Substitutions in a minibinder against ribosomal protein uL23

The target is uL23, a protein of the large ribosomal subunit, from the Bacteroidota/Chlorobiota group.

Target sequence: MSKRVLIRPYVTEKTTQQMQEGKYSFMCGLDATKTEIRRAVEHRYDGVEVEDVRTQVVPGKRRRQFRDGNMIEGRTSGFKKAIVDLDPDGEQIDFFEGI

Its site includes the stretch from Arg8 to Gln20, the basic residues Lys61 and Arg63, and a loop bearing Asp94, Phe95, Phe96 and Ile99.

The starting binder, a helical protein of 86 residues: DDELLRAFDPDNIEEAKRLLARKFSRARDARVRFAFQQTMAALLNKEAMLDAGDFDPEDVREARRVTRLNLERLVEVRREVAREAQ

Computed backbone of the complex, before any changes:
Amino acid sequence: MSKRVLIRPYVTEKTTQQMQEGKYSFMCGLDATKTEIRRAVEHRYDGVEVEDVRTQVVPGKRRRQFRDGNMIEGRTSGFKKAIVDLDPDGEQIDFFEGI
Amino acid sequence: DDELLRAFDPDNIEEAKRLLARKFSRARDARVRFAFQQTMAALLNKEAMLDAGDFDPEDVREARRVTRLNLERLVEVRREVAREAQ
Repeated sequence: MSKRVLIRPYVTEKTTQQMQEGKYSFMCGLDATKTEIRRAVEHRYDGVEVEDVRTQVVPGKRRRQFRDGNMIEGRTSGFKKAIVDLDPDGEQIDFFEGI
Repeated sequence: DDELLRAFDPDNIEEAKRLLARKFSRARDARVRFAFQQTMAALLNKEAMLDAGDFDPEDVREARRVTRLNLERLVEVRREVAREAQ
């Protein structure tokens, strides 16, 4: 059973602007540690050196899905948001090549 | 670039990726390349949200909006760079 460390980029208007400062946000597994997150980022994005990792647990929220025009309600699992700091003058993350 | 804005459909993610790659993957200006990466990150965020199946429809609408906003910024950055090059 594999552990989900990096799930996806976490992109909002705010986190988009933070990329200009070398700060990248990710949705991570709840049990991912800062050390695991740093290693996962450096492994996935060659040439990137992580200077710092900050994390925040984001609690689950009410979820609505539309299926065949019907609303379905439930509650999402929470996740861990990570903010990964790179040197803004160094190598930045290349999302295109990571796909 | 008005053609790009009209053709871009964030709900067709594979075509959106191909369109962005065709137009911007070989850009040499650092500002254009960076804005391209911001747009790509937004698109990948939306893709992963839908793939997981664990999404709030409001979050999907916000992800679409943010993706479009990033594309608009990317187009503006390329325009600025072109103006500076004369």

All structures and effects on binding here are computed predictions, not measurements. Each trial makes substitutions in the parent, the best binder so far.

Trial 1. Do A21Y and D59E compromise binding relative to the parent?

Result: Yes, severely, by prediction. In the parent, Ala21 of helix 2 rests against the target's Phe96, and Asp59 of helix 4 pairs with its Lys61. The variant has no reliable pose. Tyrosine may crowd Phe96, but the two effects cannot be separated here.

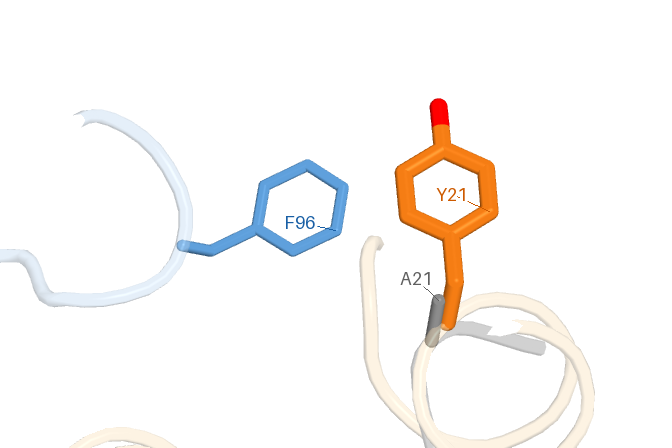
A21Y near the target's Phe96, with the old side chain gray, the new one orange and target residues blue. The close-ups each come from a single predicted structure, whose polar contacts are dashed; some don't hold up in repeat predictions, and the text doesn't count them.

Trial 2. Would F34L with R73T help or hurt the interaction?

Result: Hurt, with a large predicted loss. The parent's Phe34, in helix 3, lies against the target's Met19 and Gln20, while Arg73 only grazes its Glu13 and Thr16. The variant cannot be placed confidently, and either substitution could be responsible.

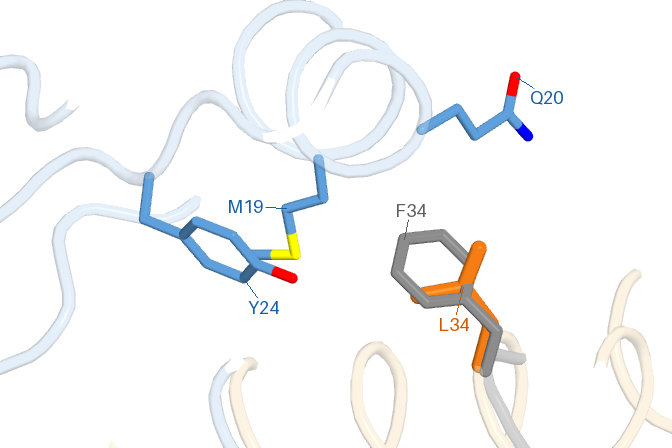
F34L, overlaid on the parent's pose, with the target's Met19, Gln20 and Tyr24.

Trial 3. Does binding rise after D56G and L69S?

Result: No, predicted binding falls sharply. The parent's loop residue Asp56 skims the target's Lys61 and Arg63, and Leu69 of helix 4 leans on its Glu13. No dependable pose remains. A looser loop or a shorter side chain at 69 might contribute.

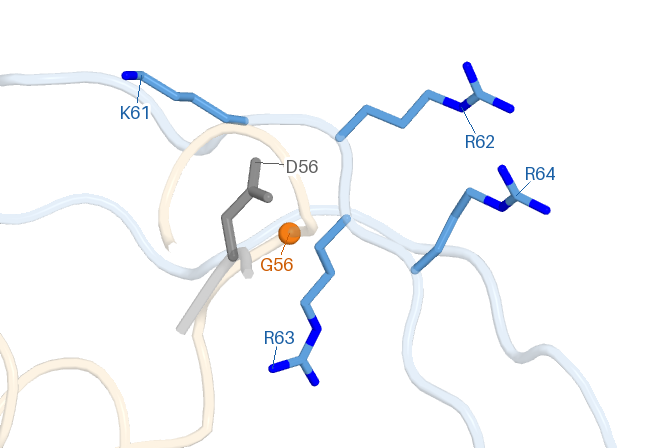
D56G beside the target's Lys61, Arg62, Arg63 and Arg64.

Trial 4. True or false: M49E makes this a weaker binder.

Result: True, it is predicted to be much weaker. Met49, in helix 3, only brushes the target's Arg8. Glutamate might seem a good partner for arginine, yet the pose becomes uncertain, which so slight a contact does not explain.

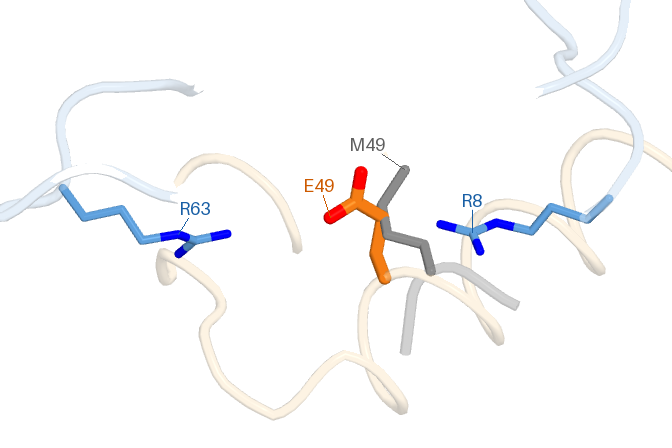
M49E with the target's Arg8 and Arg63.

Trial 5. Is complex formation favoured or disfavoured by F36P with F55L?

Result: Neither; the prediction hardly moves. Proline at 36, in helix 3, still meets the target's Phe96, while leucine at loop position 55 loses a faint contact with its Arg63. The binder's Leu20 and Gln37 now pack against Phe96 as Ser25 withdraws, and Leu44 trades the target's Ile99 for Pro9. This repacking may offset the lost rings.

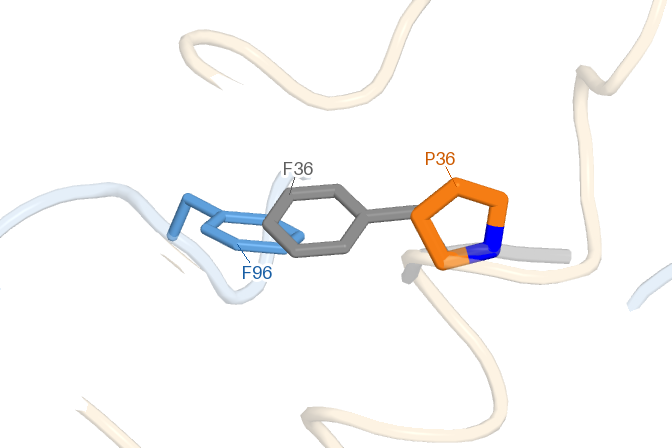
F36P against the target's Phe96.

Trial 6. Would Q38N be a step backward?

Result: Yes, predicted binding worsens. Gln38, in helix 3, hydrogen-bonds to the backbone of the target's Thr16 and lies against Thr16 and Met19. Asparagine keeps the packing but loses the bond, probably because it is one carbon shorter. A new contact between the binder's Met40 and the target's Ile99 does not compensate.

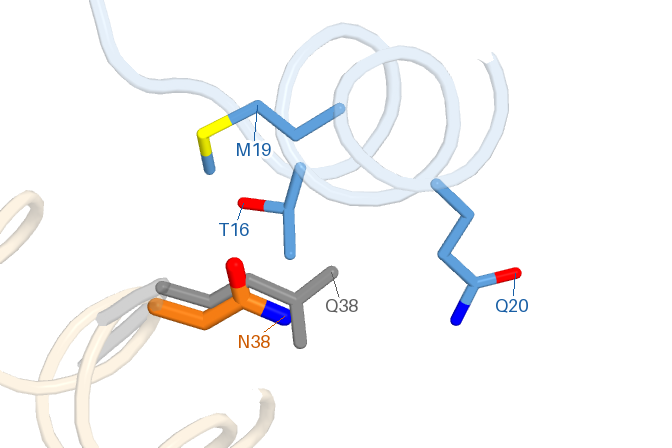
Q38N with the target's Thr16, Met19 and Gln20.

Trial 7. Do F34L and N45S compromise binding?

Result: No, they bring a large predicted improvement, and this variant becomes the parent. Leu34 keeps the contacts with the target's Met19 and Gln20. Ser45, in helix 3, retains asparagine's hydrogen bond to the target's Arg8 and its packing on Pro9 and Val11, and adds a bond to the Pro9 backbone. The binder's Ala42 also reaches Val11.

The smaller serine may let the helix settle closer, though neither substitution is tested alone. Since F34L appears in both, the contrast with trial 2 casts suspicion on R73T.

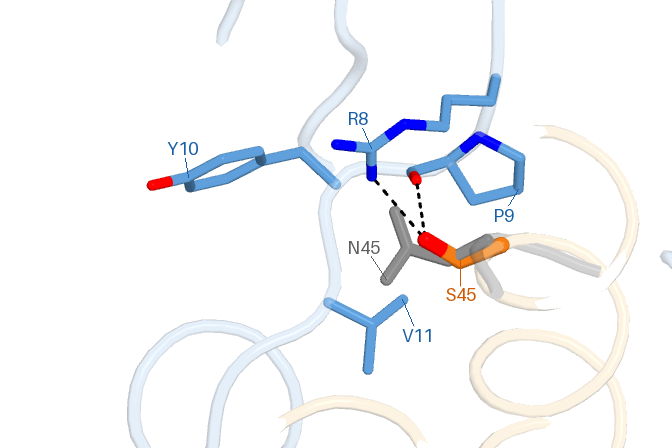
N45S beside the target's Arg8, Pro9, Tyr10 and Val11.

Trial 8. Would L34F with Q37Y help or hurt?

Result: Hurt, badly, in the prediction. The parent's Gln37, in helix 3, hydrogen-bonds to the target's Asp94 and the backbone of Phe95. The variant has no trustworthy pose. Phe34 sits against the target's Met19 and Gln20 in the starting design, so the likelier culprit is tyrosine, bulky and lacking glutamine's amide.

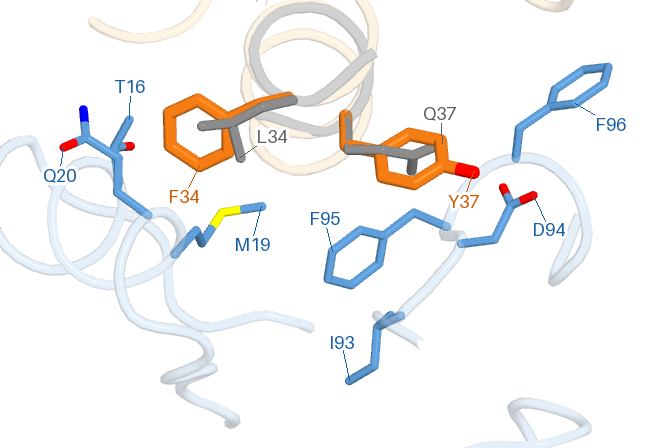
Q37Y and L34F, overlaid on the parent's pose, with the target's Thr16, Met19, Gln20 and Ile93 through Phe96.

Trial 9. Does binding rise after K23P?

Result: No, predicted binding stays flat. Neither residue at this helix 2 position makes a lasting target contact, which may be why even proline, usually disruptive in helices, is tolerated.

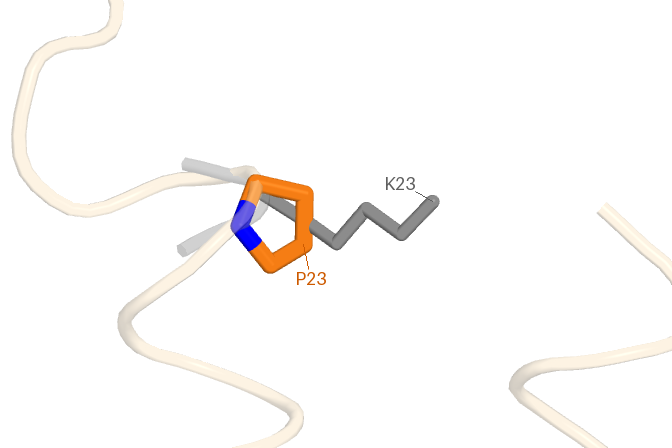
K23P, with no target residue close enough to draw.

Trial 10. True or false: D54N weakens binding.

Result: False; predicted binding barely shifts. The binder's loop residue Asp54 forms a salt bridge with the target's Arg63, whereas neutral asparagine holds no steady contact. The bridge apparently adds little, perhaps because water competes for both charges.

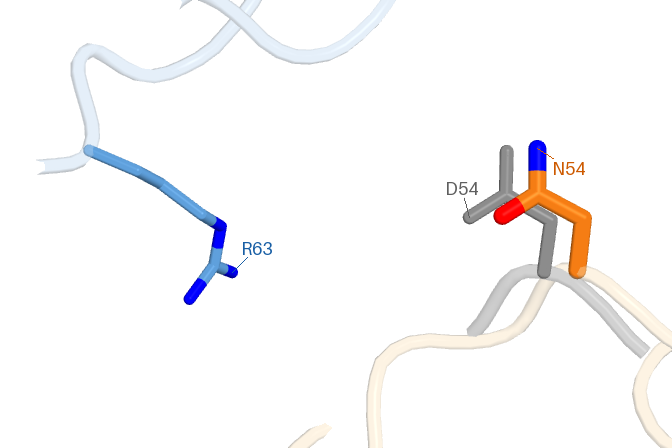
D54N near the target's Arg63.

Trial 11. Is complex formation favoured or disfavoured by Q37P?

Result: Strongly disfavoured, by prediction, leaving no credible pose. Proline cannot supply glutamine's hydrogen bonds to the target's Asp94 and Phe95, and may bend helix 3. Together with trial 8, this suggests that the amide at 37 anchors the binder.

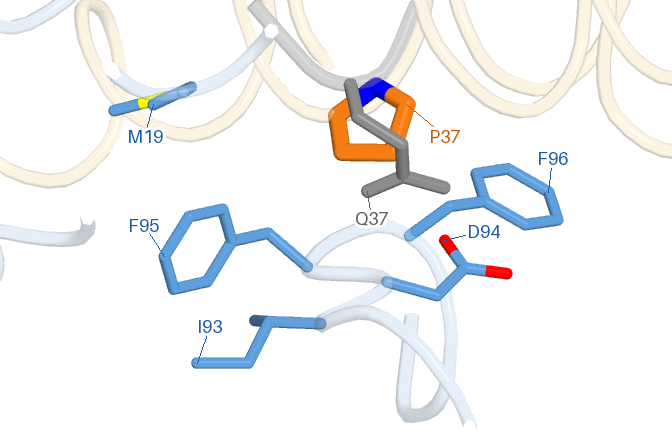
Q37P with the target's Met19 and Ile93 through Phe96.

Trial 12. Would L44A with N70D be a step backward?

Result: Yes, a long one in predicted binding. The parent's Leu44, in helix 3, covers the target's Phe95 and Ile99, and Asn70 of helix 4 hydrogen-bonds to its Thr16. The variant's placement is unreliable. Alanine removes hydrophobic bulk and aspartate removes a hydrogen-bond donor; either could matter.

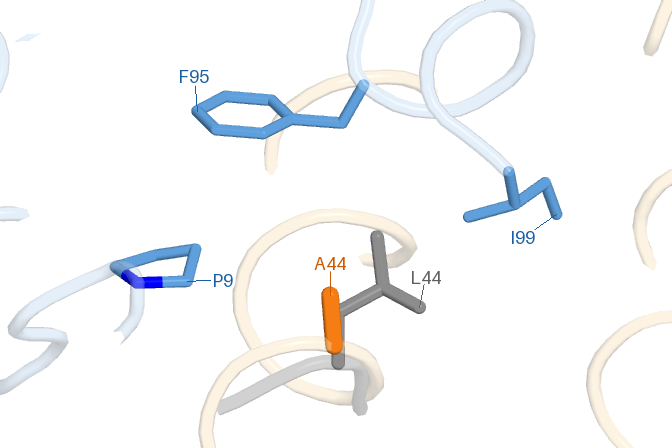
L44A, overlaid on the parent's pose, with the target's Pro9, Phe95 and Ile99.

Trial 13. Do F36V and S45L compromise binding?

Result: No, the variant is predicted to match the parent. Val36 still touches the target's Phe96. Leu45 gives up serine's hydrogen bonds but packs against the target's Arg8 and Val11. The binder's Ser25 and Ala42 lose contact, while its Leu20 and Phe24 reach Phe96 and its Gln37 packs on Phe95. Added packing may balance the losses, so neither small size nor hydrogen bonding seems essential at 45.

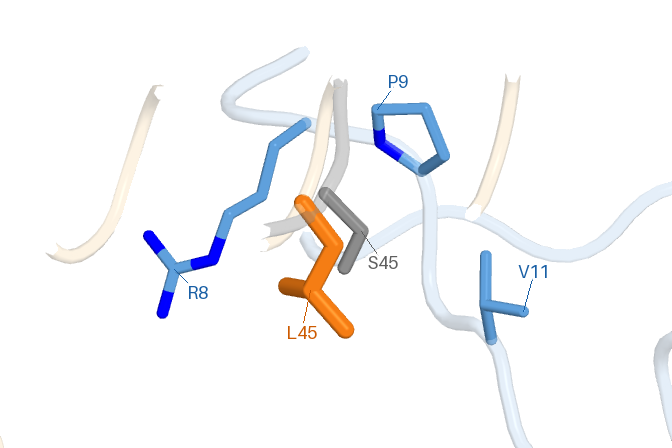
S45L with the target's Arg8, Pro9 and Val11.

Trial 14. Would D59E help or hurt?

Result: Neither, really, in the prediction. The longer acid keeps the salt bridge to the target's Lys61, though the binder's Ala42 slips off Val11. This points to A21Y as the trouble in trial 1, albeit in a different parent.

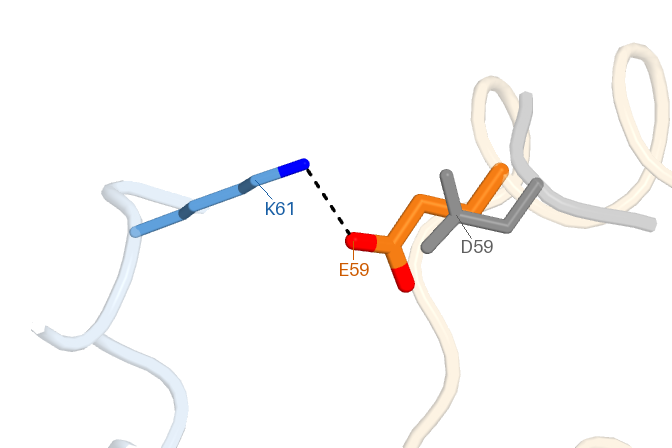
D59E beside the target's Lys61.

Trial 15. Does binding rise after L69E?

Result: Yes, predicted binding rises, and this variant becomes the parent. Glutamate replaces leucine's packing on the target's Glu13 with a close like charge, and the binder's Arg65 loses its salt bridge to Glu13. Those changes do not explain a gain.

Elsewhere, the binder's Leu20, Phe24 and Gln37 close around the target's Phe96, while its Ser25 leaves Phe96 and its Leu44 leaves Ile99. That may help, but similar repacking brings no net gain in trials 5 and 13.

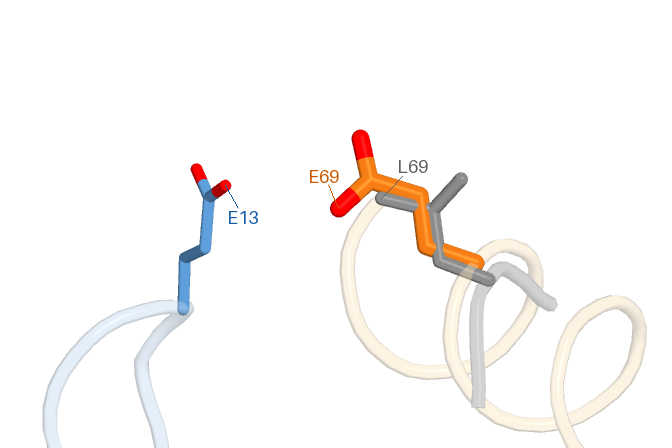
L69E next to the target's Glu13.

Trial 16. True or false: M49S makes this a weaker binder.

Result: True, with a steep predicted drop and no well-defined pose. Again, methionine's light touch on the target's Arg8 cannot account for it. Both polar replacements fare poorly, so Met49 may support the binder's own structure.

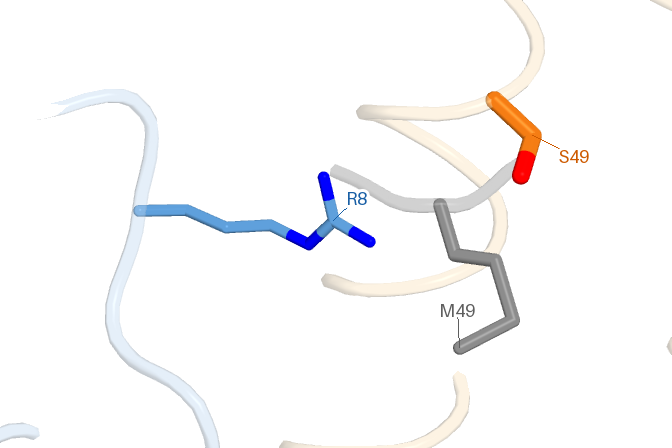
M49S near the target's Arg8.

The best design is that of trial 15, carrying F34L, N45S and L69E. It is predicted to bind far better than the start, with a confidently modelled interface.

Final sequence: DDELLRAFDPDNIEEAKRLLARKFSRARDARVRLAFQQTMAALLSKEAMLDAGDFDPEDVREARRVTRENLERLVEVRREVAREAQ

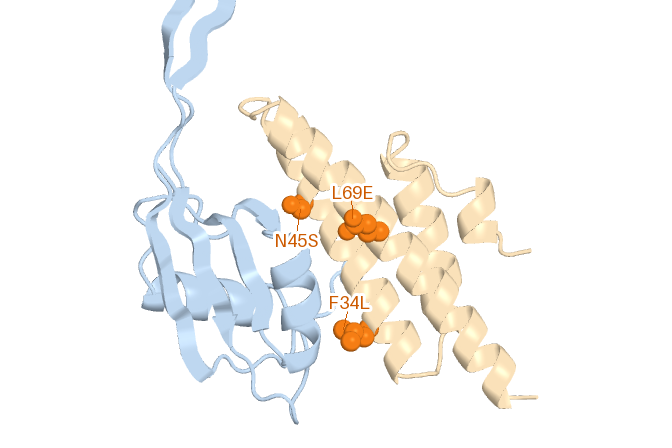
The final complex, with the target pale blue, the binder pale orange and side chains that differ from the start as orange spheres.

The predictions favour a binder whose helix 3 carries the interface. The clearest preferences are for Gln37, bonding to the target's Asp94 and Phe95 backbone, Gln38, long enough to reach its Thr16 backbone, and Met49. Leu34 with Ser45 is the favoured pairing against the target's Met19 and Gln20 and its Arg8 to Val11 stretch.

The target's Phe95, Phe96 and Ile99 take mostly nonpolar partners, including the binder's Leu20, Ala21, Phe24, Met40 and Leu44, although position 36 need not be aromatic. Glutamate is favoured over leucine at 69 for unclear reasons, either acid serves at 59, and the charge at 54 appears dispensable.

The predictions argue against proline at 37, a shorter amide at 38, and glutamate or serine at 49. On evidence from paired substitutions only, they also advise caution with tyrosine at 21 or 37 and with replacing Asp56, Leu44, Asn70 or Arg73.